Biochemist: A helix at this site carries a tryptophan, with a glutamate one turn away. The target is a DUF721 domain-containing protein from the FCB group, and the binder is a nanobody.

Target sequence: MRKINSAIDRIVARIAGGNAMLEHRALRDWNVVVGKVVAQVSVPVRVVKGTLYVSVKNSTWRQELSMLKPQILKKYEEKFGAGIIRDIHFQ

Starting nanobody: QVQLAESGGGLVQPGGSLRLSCSASGGTDSILAMGWYRQAPGKQRELVASISFDPNGFTNYADSVKGRFTISRDNVEKRVYLEMNNLKPEDTAVYYCNARTPDDRYWGQGTQVTVSS

Structure prediction before any mutation:
């Protein structure tokens, strides 16, 4: 008899994304997701535990891009599904 | 050098509306985003709204103006507009147009907005 917890655990594991391929594509697709304006002032660096790390040209742009985080995360959810990129860290 | 010209400030009663305009000239091909900042007496300059100049058209708004202010742009003419509705006394400030290139920021001379009964 399959437990309800077992089915939920499989869904959570799939959503939590041990999927290195999807995280790699999410990293590679930064320019497509954010467009050329943001891409001219930022470079994606890595994904760690669902957090995308992005290097930004200077502190002024870092502040502005941080304000855009909800909009960028929505675009990632639309393109890759929930749970692949859950947060962005601008450095 | 990018040069910015603002217009549309003035005196208005609470609940009223104003529309600010800003045009950019000189070296405008490198402009990535434009927007508005404001500075009230005794306070630091703060972002009011900004918009990016690519197909995404990303916008930022200060929390205090969300739902009341709308930024828009004309990519061809390198202009931005700020529609300010339901103005409150706390919106009183000098409003500065801002343009940003990858490395630099440019400012207009500022236009006074006064909301007073």
């Amino acid at each position: 008899m399959r437990k309800i917890n077992s089915a939920i655990d499989r869904i959570v594991a799939r959503i939590a994304g041990g999927n290195a391929m999807l995280e790699h594509r999410a990293l590679r697709d930064w320019n497509v997701v954010v467009g050329k304006v943001v891409a001219q002032v930022s470079v994606p660096v890595r994904v760690v535990k669902g957090t995308l790390y992005v290097s930004v040209k200077n502190s002024t742009w870092r502040q502005e891009l941080s304000m855009l985080k909800p909009q960028i995360l929505k675009k990632y959810e639309e393109k890759f599904g929930a749970g692949i990129i859950r947060d962005i860290h601008f450095q | 050098q990018v040069q910015l010209a603002e217009s549309g400030g003035g005196l208005v009663q609470p609940g009223g509306s104003l529309r600010l305009s800003c045009s950019a000239s000189g070296g405008t091909d490198s402009i990535l985003a434009m927007g508005w900042y404001r500075q009230a007496p005794g306070k630091q300059r703060e972002l009011v709204a900004s918009i990016s100049f690519d197909p995404n058209g990303f916008t930022n708004y200060a929390d205090s103006v969300k739902g009341r202010f709308t930024i828009s742009r004309d990519n061809v003419e390198k202009r931005v507009y700020l529609e300010m509705n339901n103005l409150k006394p706390e919106d009183t400030a000098v409003y500065y147009c801002n343009a940003r290139t990858p490395d630099d920021r440019y400012w207009g001379q500022g236009t006074q907005v006064t909301v007073s009964s």

Structural biologist: Those are target W61 and E64, both met by the binder's R100. Numbering runs sequentially along each chain, without an antibody scheme. Every structure and outcome here is a computed prediction, untested by experiment.

Biochemist: Quick sanity check on the binder swaps S50->Y/F53->N/T59->Y/D103->W: gain, loss, or wash?

Structural biologist: A predicted loss. In CDR2, S50 and F53 only graze the target, while T59's backbone hydrogen-bonds to target Q71. In CDR3, D103 forms a salt bridge with target K57, which tryptophan cannot do. The variant has no reliable pose, and no single swap can be blamed.

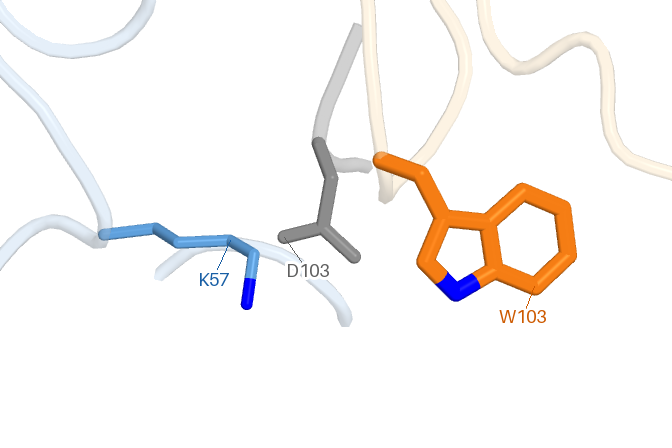
D103->W laid onto the earlier pose near target K57, with the old side chain gray, the new one orange and the target blue. Here and below, any dashes link polar atoms that lie close in one sampled model; the description keeps to bonds found in a majority of the models.

Biochemist: Does the R105->L variant hold onto the target as well as the start?

Structural biologist: No, it is predicted to hold on less well. R105 in CDR3 rests against target T60, and the leucine variant cannot be placed with confidence. That modest contact hardly explains the loss.

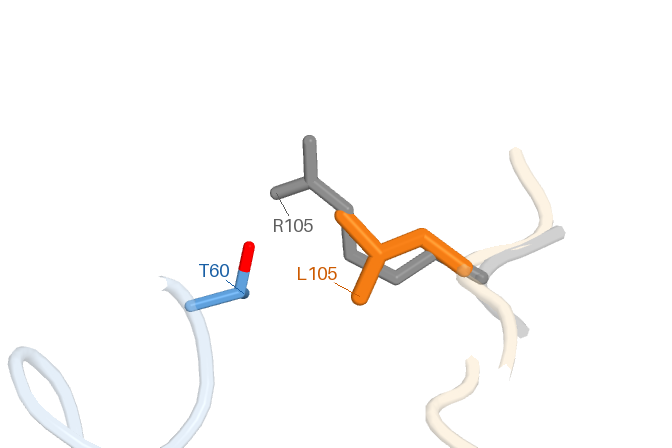
R105->L beside target T60.

Biochemist: Does L32->W impair binding?

Structural biologist: No, predicted binding improves greatly, making this the running best. L32 in CDR1 touches target V37, Q40 and W61. Tryptophan gives up Q40 but adds target V38, E64 and L68, so its broad ring probably fills hydrophobic space between the helices. CDR2 adjusts too: D54 lets go of target V37, and F58 trades target V38 for I72.

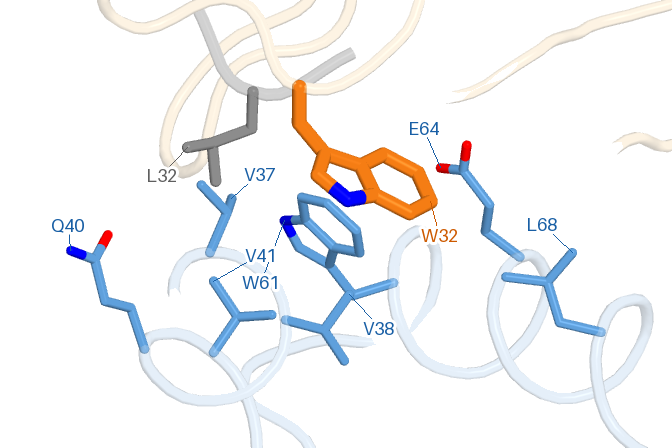
L32->W among target V37, V38, Q40, W61, E64 and L68.

Biochemist: How would binding shift if the binder took on R100->K?

Structural biologist: It is predicted to weaken sharply. R100 in CDR3 hydrogen-bonds to target T60, lies against W61 and pairs with E64's charge. Lysine stays positive yet gives no dependable pose, suggesting that arginine's flat, hydrogen-bonding tip matters beyond its charge.

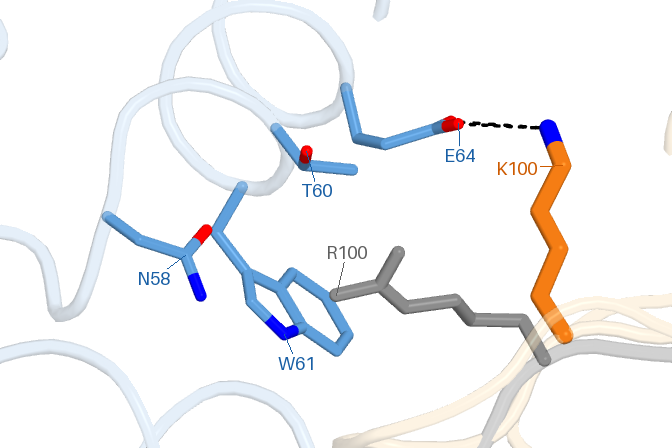
R100->K near target T60, W61 and E64.

Biochemist: And W32->L/S52->I: gain, loss, or wash?

Structural biologist: A predicted gain, and both are carried forward. L32 resumes its original contacts. In CDR2, S52 has no lasting partner, whereas isoleucine reaches target V37 and L68, and nearby S50 gains a hydrogen bond to target E64. This design differs from the start only by S52->I, so that swap earns the gain over the start, probably by covering hydrophobic surface.

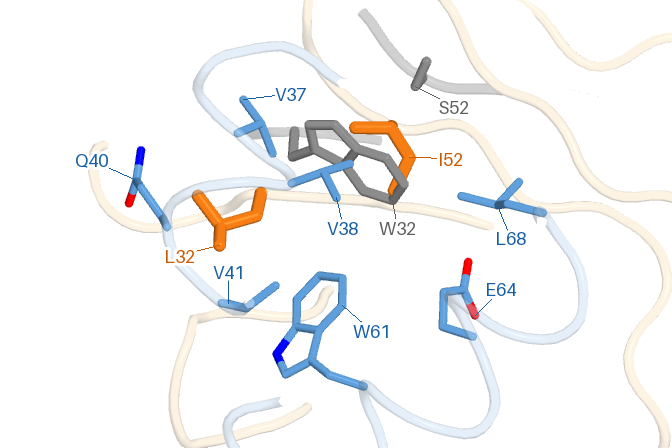
W32->L/S52->I among target V37, Q40, W61, E64 and L68.

Biochemist: Does A33->L/N56->L/P102->A/R105->Q hold on as well as before?

Structural biologist: Yes, and even better in the prediction, so it becomes the running best. In CDR1, A33 just brushes target W61, while leucine sits against W61 and E64. In CDR2, N56's hydrogen bonds to target V34 and K75 give way to leucine packing on V34, G35 and K75. A102 keeps proline's contacts with target K57 and W61 but loses N58, and Q105 drops a faint touch on target T60. Extra nonpolar burial may help, but this step cannot apportion credit.

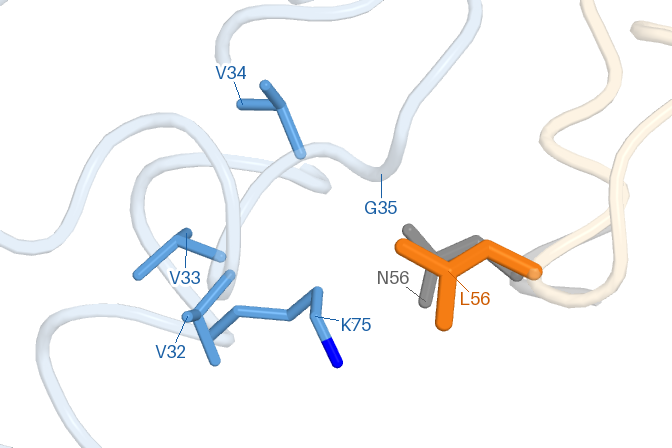
N56->L near target V34, G35 and K75.

Biochemist: Does D29->L/F53->L impair binding?

Structural biologist: No, predicted binding is about the same, and the running best stays. Position 29 in CDR1 has no stable contact either way, and either side chain at 53 only skims target V37.

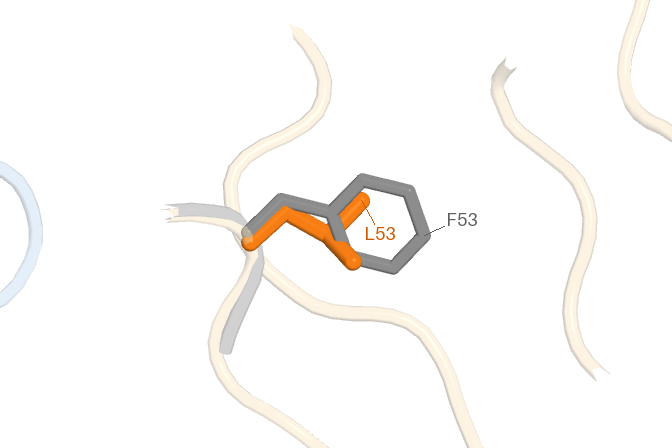
F53->L, with no target residue close enough to draw.

Biochemist: How would binding shift with D54->E/F58->I?

Structural biologist: It is expected to weaken greatly, with no trustworthy pose. In CDR2, D54 hydrogen-bonds to the target backbone at K36 and V37, and F58 nestles among target V34, L68, Q71, I72 and K75. A longer acid could miss the backbone and isoleucine could fit poorly, but this step cannot separate the two.

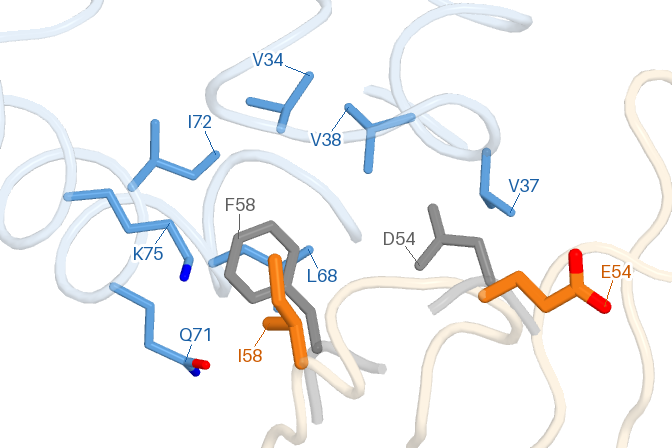
D54->E/F58->I among target V34, V37, L68, Q71, I72 and K75.

Biochemist: Quick check on L32->T/T101->I: gain, loss, or wash?

Structural biologist: A large predicted loss. The smaller, more polar T32 keeps target V37 but loses Q40 and W61. In CDR3, T101's backbone hydrogen bond to target W61 disappears, and isoleucine finds no steady partner. Both swaps pull away from the tryptophan, so either could be responsible.

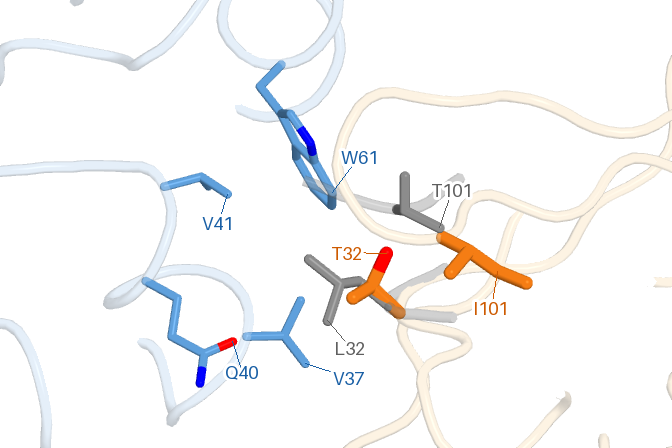
L32->T/T101->I near target V37, Q40 and W61.

Biochemist: Does the F58->S variant still hold on as well?

Structural biologist: No, its modelled hold is weaker. Serine retains target L68 but loses the ring's contacts with V34, Q71, I72 and K75, presumably leaving that largely nonpolar patch underfilled.

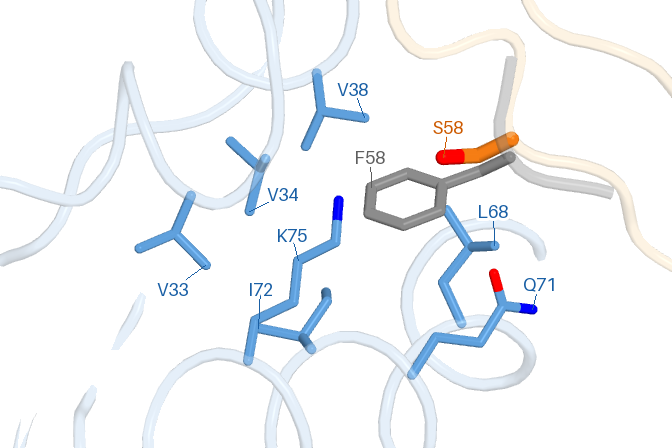
F58->S among target V34, L68, Q71, I72 and K75.

Biochemist: Does F58->I alone impair binding?

Structural biologist: Yes, predicted binding is badly impaired. Of the ring's partners, isoleucine keeps only target L68 and K75, and the binder's framework N60 loses its hydrogen bonds to target E64. The branched shape may disturb its neighbours; hydrophobicity alone seems insufficient here.

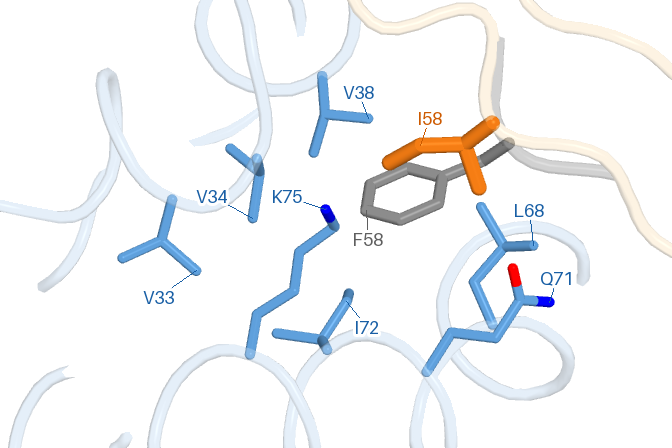
F58->I among target V34, L68, Q71, I72 and K75.

Biochemist: How would binding shift with just D29->L?

Structural biologist: It is predicted to hardly shift, and the swap is not kept. Neither side chain settles against the target, so leucine probably has nothing to bury against.

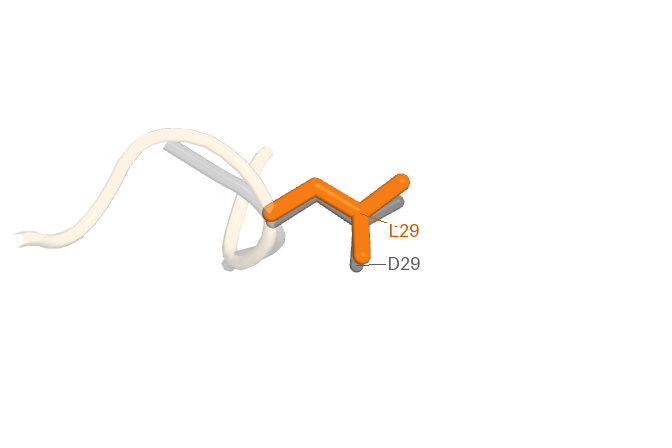
D29->L, with no target residue near enough to show.

Biochemist: Is L32->T/S50->R/D54->S/T59->V a gain, loss, or wash?

Structural biologist: A heavy predicted loss. Beforehand, L32 lies against target V37, Q40 and W61, while S50 hydrogen-bonds to target E64, D54 to the target backbone and T59 to target Q71. Arginine might look suited to E64, but the pose is too uncertain to show any pairing or single out a culprit.

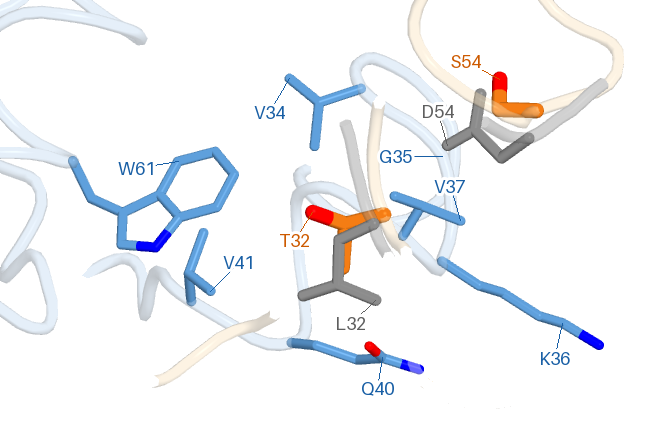
L32->T/D54->S near target K36, V37, Q40 and W61.

Biochemist: Does L33->K/D54->N/R100->A/A102->Y hold on as well as the running best?

Structural biologist: No, far less well by prediction. K33 keeps leucine's contacts and adds a salt bridge to target E64, but A100 loses arginine's bridge and touches only target W61. N54 loses the hydrogen bonds to the target backbone, and Y102 reaches target V41 while giving up the bond to W61. The new contacts apparently cannot repay the combined losses.

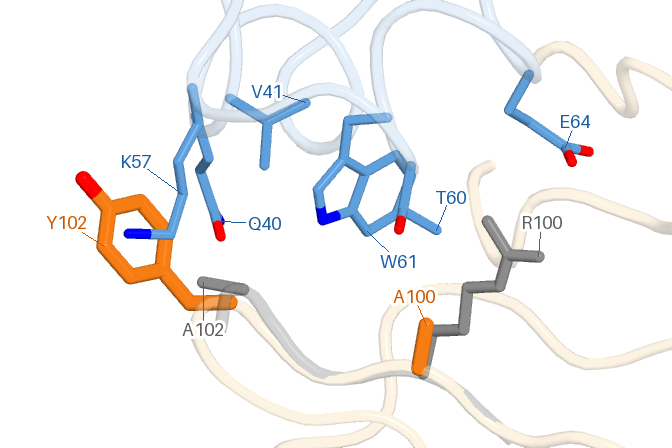
R100->A/A102->Y near target V41, K57, T60, W61 and E64.

Biochemist: Does L56->V impair binding?

Structural biologist: No, modelled binding is left intact, though the running best keeps leucine. Valine still covers target V34 and G35 but misses K75, while F58 picks up target V38. Reaching K75 from here seems dispensable.

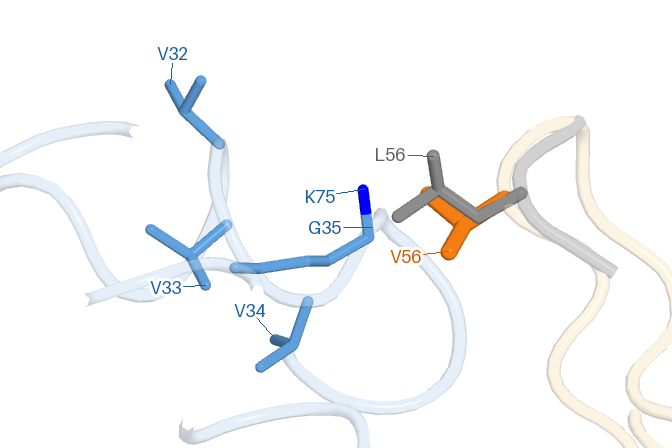
L56->V near target V34, G35 and K75.

Biochemist: What would L33->S/I52->V/L56->G/R100->P do to binding?

Structural biologist: The prediction is a steep weakening. V52 still meets target V37, but S33 scarcely reaches target W61 and E64, and G56 loses leucine's packing. P100 touches target W61 in place of arginine's bonds to T60 and E64. Lost packing, lost charge and altered loop shape could all contribute.

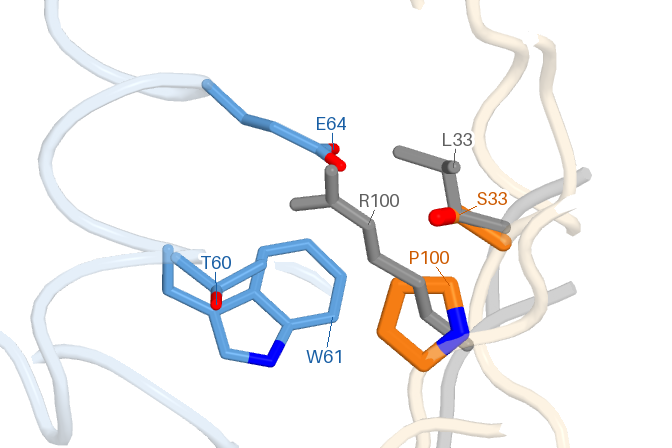
L33->S/R100->P near target T60, W61 and E64.

Biochemist: Quick check on L56->I: gain, loss, or wash?

Structural biologist: A predicted wash, so leucine stays. Like valine, isoleucine keeps target V34 and G35 without K75, suggesting that this spot accepts several aliphatic shapes.

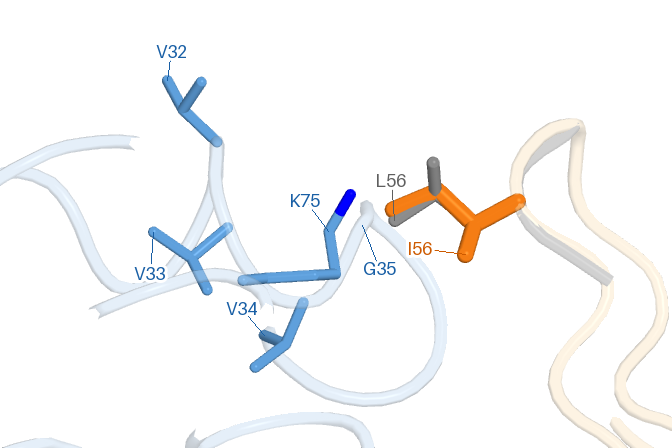
L56->I near target V34, G35 and K75.

Biochemist: Does L32->V/S50->Q/I52->L/F58->L still hold on as well?

Structural biologist: No, the computed hold is much weaker, with no convincing pose. The swaps alter the packing of L32 and I52 around target V37, S50's hydrogen bond to target E64, and F58's seat by target L68 and I72. Most preserve hydrophobic character, so shape may matter, but none is isolated.

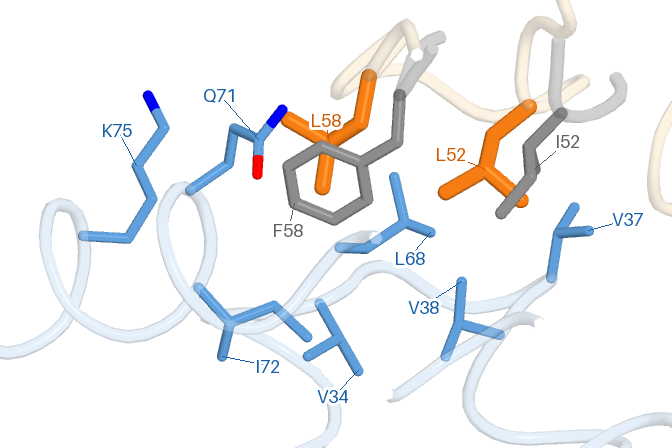
I52->L/F58->L among target V34, V37, L68, Q71, I72 and K75.

Biochemist: Does P55->D/F58->P impair binding?

Structural biologist: Yes, predicted binding is impaired. P55 in CDR2 grazes target K36, and aspartate makes no lasting contact there despite its opposite charge. P58 merely brushes target L68 and Q71. Losing the ring is a plausible cause, though moving a proline could also reshape the loop.

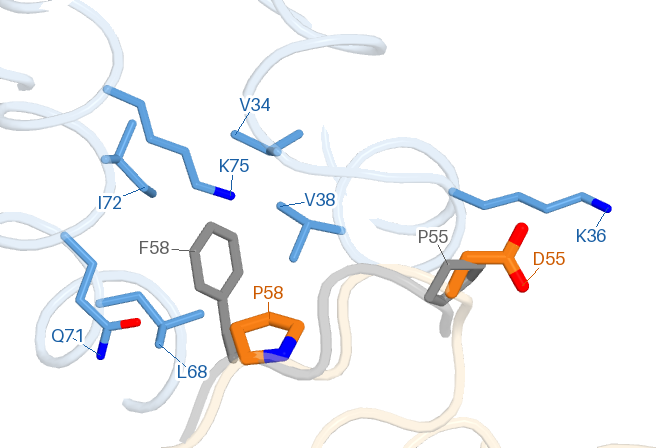
P55->D/F58->P near target V34, K36, L68, Q71 and K75.

Biochemist: Which design comes out best overall?

Structural biologist: The one carrying A33->L/S52->I/N56->L/P102->A/R105->Q. It is predicted to bind far better than the start, with a confidently modelled interface.

Its sequence: QVQLAESGGGLVQPGGSLRLSCSASGGTDSILLMGWYRQAPGKQRELVASIIFDPLGFTNYADSVKGRFTISRDNVEKRVYLEMNNLKPEDTAVYYCNARTADDQYWGQGTQVTVSS

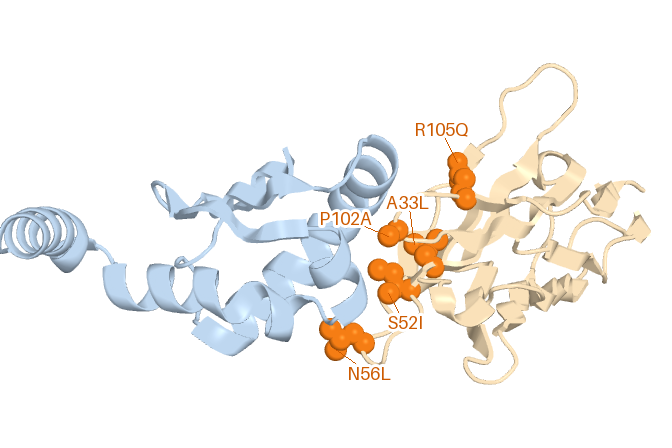
The whole final complex, with the target pale blue, the binder pale orange and side chains that differ from the start as orange spheres.

Biochemist: So what does this target want from a binder?

Structural biologist: The predictions favor hydrophobic cover around target V37, W61 and L68. On the binder, that means phenylalanine at 58, isoleucine at 52 and a sizeable nonpolar residue at 32: leucine, or tryptophan when 52 is serine. Leucines at 33 and 56 belong to a favorable combination, and 56 takes valine or isoleucine about equally well.

Around that core, they favor keeping arginine at 100 for target E64, with S50 and N60 hydrogen-bonding to the same glutamate. D54 against the target backbone and D103 against target K57 also fit, though neither is tested alone. They disfavor replacing the F58 ring, lysine at 100, leucine at 105, and combinations that shrink several packing residues, while leucine at 29 or 53 offers no expected gain.